# Reading a nanobody interface with an Hpt domain

Target, an Hpt domain protein from Oceanospirillales: MLNLESLHEMVGNDPDMVKELLGQFIETTQDDMRNLQDAIAAGNTRDVAGLAHRIKGSCFVVGASQLAEFADLLERDGREDNASRFDDLSSKIAAEFQQVLNAIDKLR

Starting nanobody: QVQLVESGGGLVQAGGSLRLSCAASGSISDFLMLGWYRQAPGKQRELVAAIFHGGITVYADSVKGRFTLSRDNAKNTVYLQMNSLKPEDTAVYYCNVRLSRSYWGQGTQVTVSS

Predicted structure:
Amino acid sequence: MLNLESLHEMVGNDPDMVKELLGQFIETTQDDMRNLQDAIAAGNTRDVAGLAHRIKGSCFVVGASQLAEFADLLERDGREDNASRFDDLSSKIAAEFQQVLNAIDKLR
Amino acid sequence: QVQLVESGGGLVQAGGSLRLSCAASGSISDFLMLGWYRQAPGKQRELVAAIFHGGITVYADSVKGRFTLSRDNAKNTVYLQMNSLKPEDTAVYYCNVRLSRSYWGQGTQVTVSS
């Protein structure tokens, strides 16, 4: 689910600025998700928590609330040194990110 | 609580440069957005440039290529480098930090003469 209300509050309704922000969100989140897989494979729970925190923050910018919720859970697990849900949560993050990408594509 | 102190404004001729600084008291590590807005007399306040959490950076079209937003985490400070200034850049510039709530500086006047 994508809610642009927060984004418009911050940057107004300028379509070029909205497009730029969404584009950067996509690129940044793809990079963070790639680094997340590396951190999970390395067993680096601190890095998992940090990367999940970054994804969560980016989600608040574009109003991707479901993706932010999964990132929040992963961040908390990482801070607690609890890797038991890393594979499950990262799969949910990837699936929800695809839904967000589809929603962004429909706005174009 | 976060307090923001802006500096670096002033009078400059067209084509000149200024660097605005915004020093924050208190932690801004959990910021959603760090940025600069400006307001000219009789006009609505507009976003000039912002850095969002995760490194996403945006600029108003009117300042792209001329203004650069940056930060120094060790000094807890946000900068706006303004090059190739134009008379239409004349405004009060406000620093804004969004955490759980929004914090604003007092504003710093930038005046660009022709």

The site is mostly helical. It includes the target's hydrophobic Met10, Val11, Met17, Leu21, Phe25, Phe60 and Val61, along with polar Gln24, His53 and Arg54. Residues are numbered sequentially along each chain, without an antibody numbering scheme.

All structures and binding outcomes here come from modeling, not measurement. Each variant makes one replacement in the best design so far and is compared with it.

## Variant 1

Q: What follows from Phe52 to His, in the binder's CDR2?

A: Predicted binding is much weaker. Phenylalanine rests against target Met10, Leu21 and Val61, whereas histidine yields no reliable pose. This greasy patch probably suits a polar ring poorly. Phe52 stays.

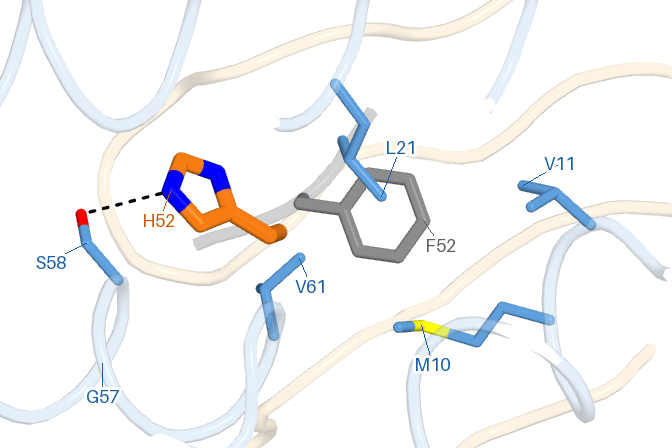
Phe52 (gray) to His (orange), with target residues in blue, including Met10, Leu21 and Val61. Here and below, any dashes link polar atoms that lie close in one sampled model; only those that persist from model to model count as bonds in the text.

## Variant 2

Q: How does Ile56 to Met, also in CDR2, fare?

A: It is predicted to boost binding and is carried forward. Methionine keeps isoleucine's contacts with target Leu21, Gln24 and Phe25 and adds Ser58 and Val61, plausibly because its unbranched chain reaches farther. Binder Phe52 also gains target Val11, and binder Arg98 forms a salt bridge with target Glu9.

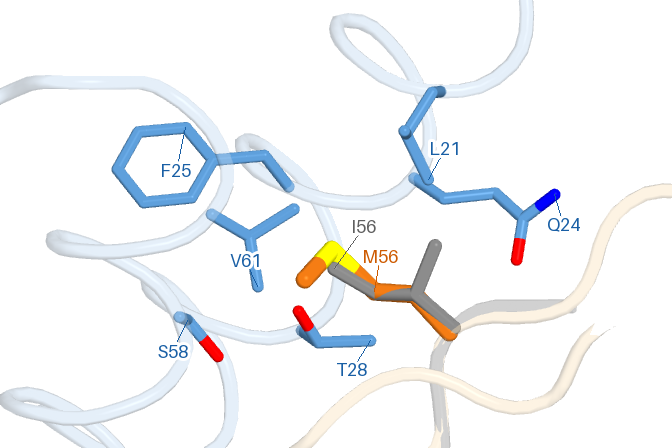
Ile56 to Met, with target Leu21, Gln24, Phe25, Ser58 and Val61.

## Variant 3

Q: What does Val58 to Asn do in CDR2?

A: By the model, this variant is far less likely to bind. Valine lies against target Met17 and Leu21; with asparagine, the binder cannot be placed with confidence. An amide seems ill suited to these nonpolar neighbors. Val58 stays.

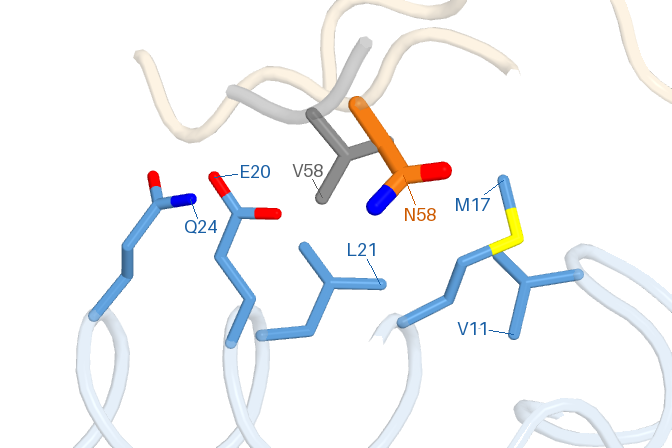
Val58 to Asn, with target Val11, Met17 and Leu21.

## Variant 4

Q: What about Phe52 to Glu?

A: It scores below the best design so far and is dropped. Glutamate keeps target Leu21 but loses Met10, Val11 and Val61, while binder Met56 loses target Phe25, Ser58 and Val61. A charge on this hydrophobic surface appears to unsettle the neighboring packing too.

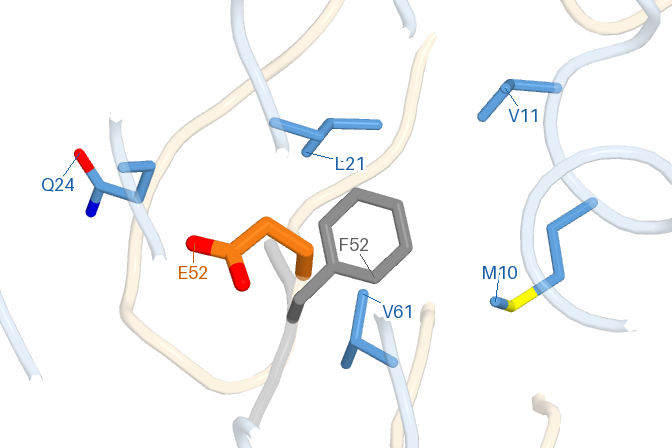
Phe52 to Glu, with target Met10, Val11, Leu21 and Val61.

## Variant 5

Q: How does Thr57 to Tyr, in CDR2, compare?

A: The variant is a better predicted binder and becomes the best design so far. Both residues hydrogen-bond to target Gln24 through their backbone, but tyrosine also packs against it. That added contact likely explains the gain.

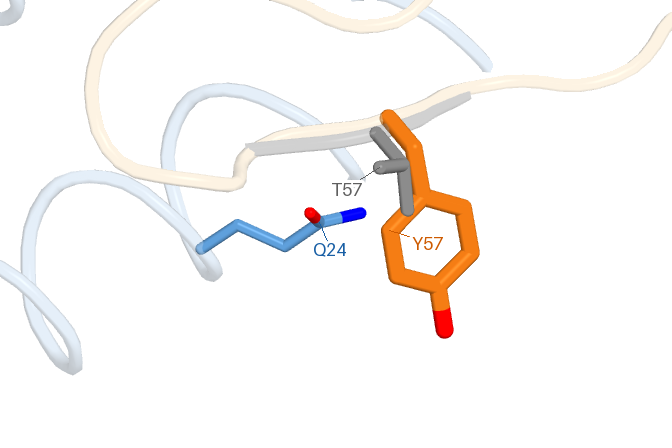
Thr57 to Tyr, with target Gln24.

## Variant 6

Q: What does Val58 to Asn do with Tyr57 present?

A: Predicted binding is again much weaker, so Val58 remains. This time asparagine touches target Met17 and Leu21, just as valine does. The cost probably lies in shielding a polar group from water without giving it a hydrogen-bond partner.

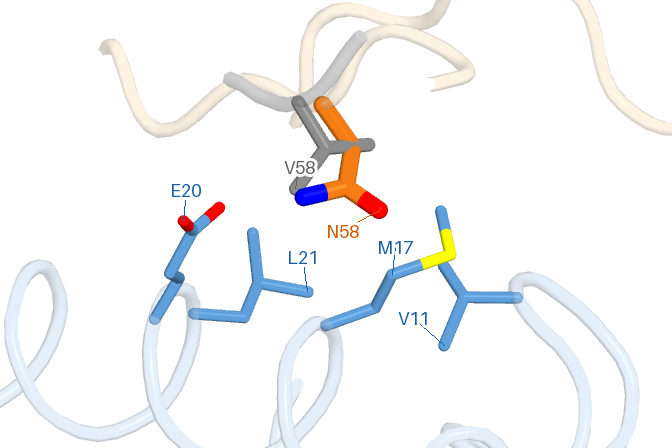
Val58 to Asn, with target Met17, Glu20 and Leu21.

## Variant 7

Q: What is the effect of Tyr57 to Ile?

A: It is predicted to diminish binding and is set aside. The backbone hydrogen bond to target Gln24 survives, but the packing disappears. Being hydrophobic is apparently not enough here.

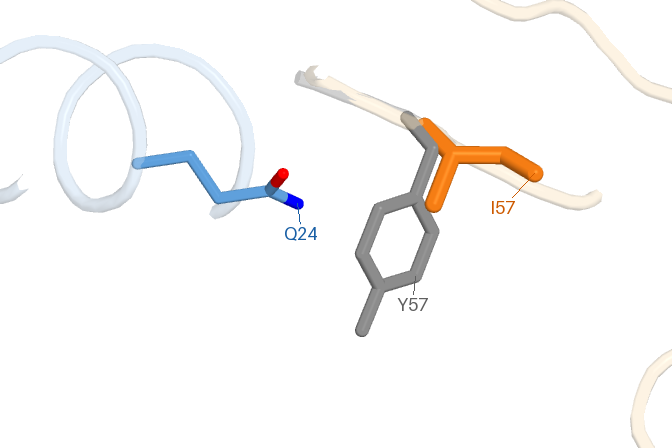
Tyr57 to Ile, with target Gln24.

## Variant 8

Q: How does Gly54 to Ala, in CDR2, turn out?

A: The model finds it more likely to bind, and it is kept. Both residues only graze target Thr28, Arg54 and Ser58, and the Val11 contact and Glu9 salt bridge gained in variant 2 disappear. The contacts do not explain the improvement; alanine may stiffen the loop.

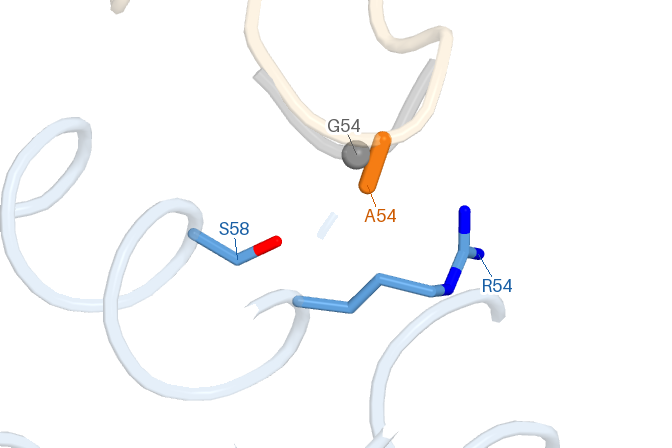
Gly54 to Ala, with target Arg54 and Ser58.

## Variant 9

Q: What happens with Tyr57 to Thr, the starting residue?

A: It is a poorer predicted binder, so Tyr57 stays. Threonine holds the backbone bond to target Gln24 but loses the packing. Binder Phe52 regains target Val11 and binder Arg98 regains target Glu9, evidently without making up the difference.

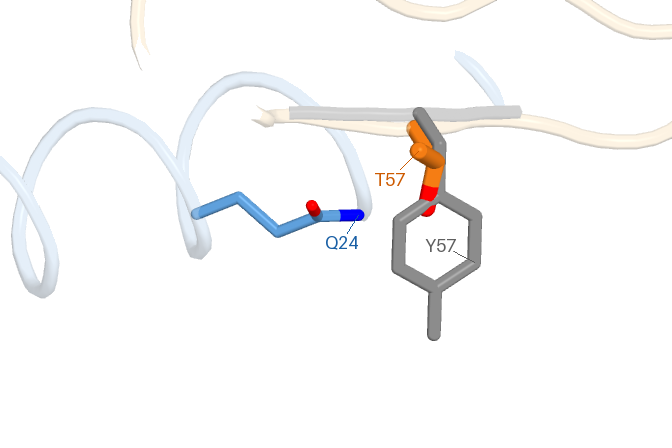
Tyr57 to Thr, with target Gln24.

## Variant 10

Q: And Tyr57 to Asn?

A: This variant scores below the best design so far and is discarded. Again, only the backbone bond to target Gln24 remains. Binder Arg98 pairs with target Glu9, and binder Asp61 no longer sits near the like-charged target Asp14, yet the lost ring seems to matter more.

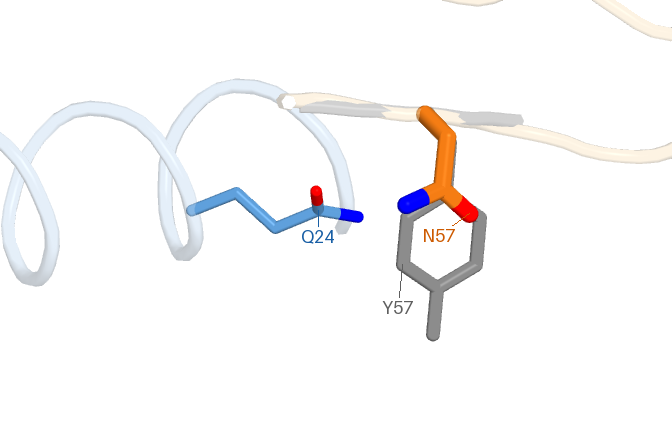
Tyr57 to Asn, with target Gln24.

## Variant 11

Q: What does Leu32 to Asn do in CDR1?

A: Predicted binding weakens, and Leu32 stays. Leucine leans on target Phe60, while asparagine makes no lasting contact, suggesting that this ring favors a nonpolar partner. Binder Asp30 also loses its hydrogen bond to target His53, and binder His53 and Ala54 rearrange their contacts around target His53 and Arg54.

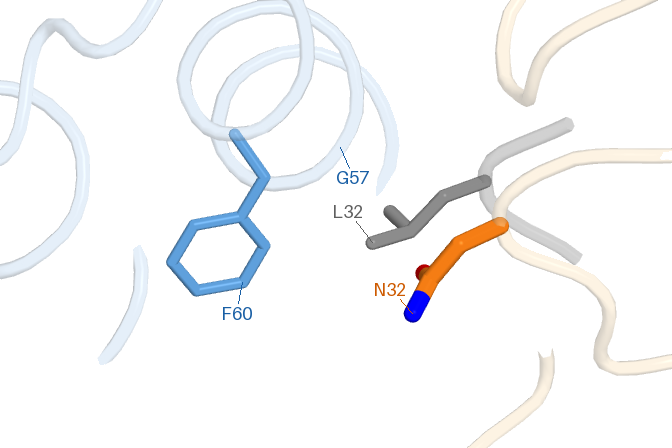
Leu32 to Asn, with target Gly57 and Phe60.

## Variant 12

Q: How does Tyr59 to Gly, in CDR2, fare?

A: By the model, it is less likely to bind, so it is dropped. Either residue only brushes target Met17. However, binder Tyr57 stops packing against target Gln24, even as binder Arg98 regains target Glu9. Tyr59 may act indirectly, by supporting the local structure.

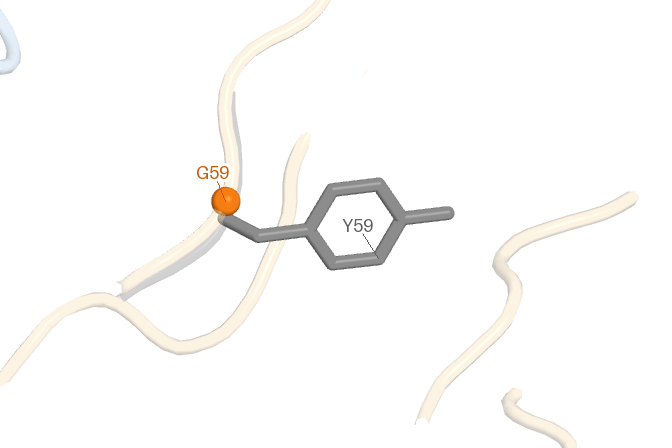
Tyr59 to Gly, with no target residue near enough to draw.

## Variant 13

Q: What follows from Ala54 to Leu?

A: It is predicted to diminish binding sharply and is not kept. Leucine presses on target Arg54, which alanine only grazes. Binder Asp30 and His53 lose hydrogen bonds to target His53, and binder His53 stops packing against target Arg54. The bulk probably displaces the loop, despite new binder contacts from Leu32 to target Val61 and Leu47 to target Met17.

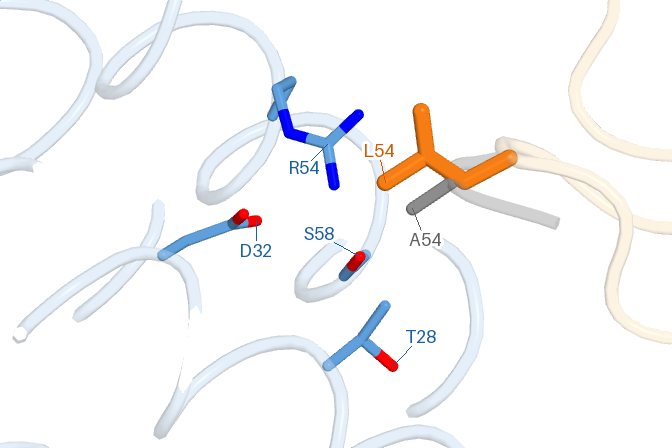
Ala54 to Leu, with target Thr28, Arg54 and Ser58.

## Variant 14

Q: What about Met56 to Ile, the starting residue?

A: It is a far poorer predicted binder, so Met56 stays. Isoleucine keeps target Gln24 but loses Phe25, Ser58 and Val61. Binder His53 also loses its bond to the target His53 backbone, and binder Tyr57 its packing on target Gln24. As in variant 2, methionine's reach seems important.

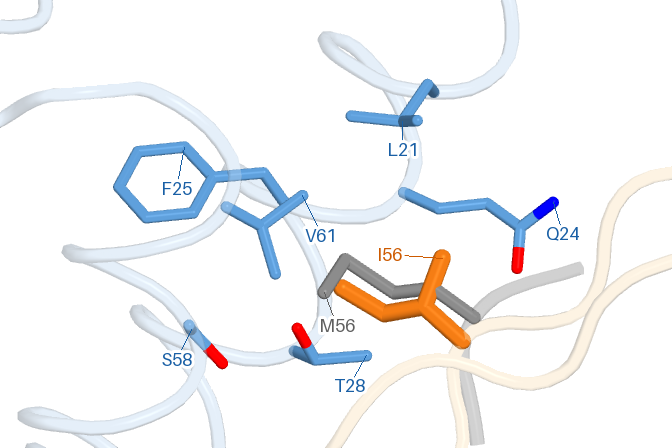
Met56 to Ile, with target Gln24, Phe25, Ser58 and Val61.

## Variant 15

Q: How does Tyr57 to Leu compare?

A: Predicted binding is weaker, and Tyr57 remains. Leucine preserves the backbone bond to target Gln24 without the packing, and binder Asp30 loses its bond to target His53. Tyrosine's broad ring appears to cover Gln24 as the smaller side chains cannot.

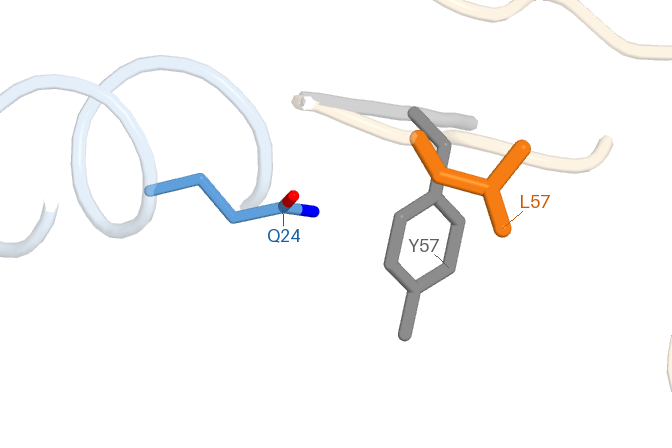
Tyr57 to Leu, with target Gln24.

## Variant 16

Q: What is the effect of Ala54 to Thr?

A: It scores far below the best design so far, leaving Ala54 in place. Threonine adds packing against target Gly57 and Ser58, but binder Leu32 loses target Phe60, and binder Asp30 and His53 lose hydrogen bonds to target His53. Even a modest branch seems to crowd this spot.

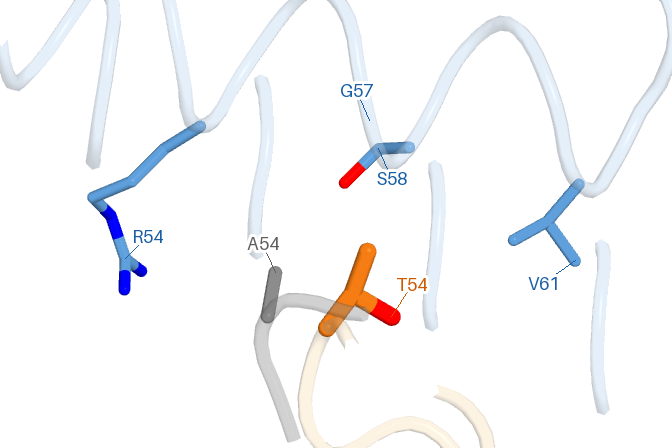
Ala54 to Thr, with target Arg54, Gly57 and Ser58.

## What this target wants

The overall best design is variant 8, which combines Ile56 to Met, Thr57 to Tyr and Gly54 to Ala. Its predicted binding is much stronger than the starting nanobody's, and its interface is modeled with confidence.

Final sequence: QVQLVESGGGLVQAGGSLRLSCAASGSISDFLMLGWYRQAPGKQRELVAAIFHAGMYVYADSVKGRFTLSRDNAKNTVYLQMNSLKPEDTAVYYCNVRLSRSYWGQGTQVTVSS

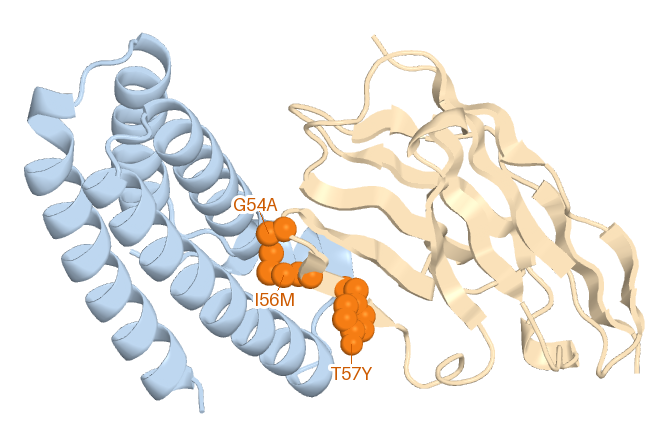
The final complex, with the target pale blue, the binder pale orange and the changed side chains as orange spheres.

The predictions favor nonpolar binder side chains over the target's hydrophobic surface: Phe52 on Met10, Leu21 and Val61, Val58 on Met17 and Leu21, and Leu32 on Phe60. They prefer a long, flexible methionine at binder position 56, reaching target Phe25, Ser58 and Val61, and tyrosine at 57, both bonding to and packing against target Gln24. Binder position 54 does best with a small alanine, and Tyr59 is worth keeping despite its minimal contact.

In the model, binder Met33, Tyr37, Leu47 and Arg98 also hold target Met10 and Val11, binder Asp30 and His53 bond to target His53, and binder Lys64 pairs with target Glu20, though no variant replaces these residues.

The predictions argue against polar replacements at binder positions 32, 52 and 58, anything larger than alanine at 54, and giving up packing for the salt bridge to target Glu9.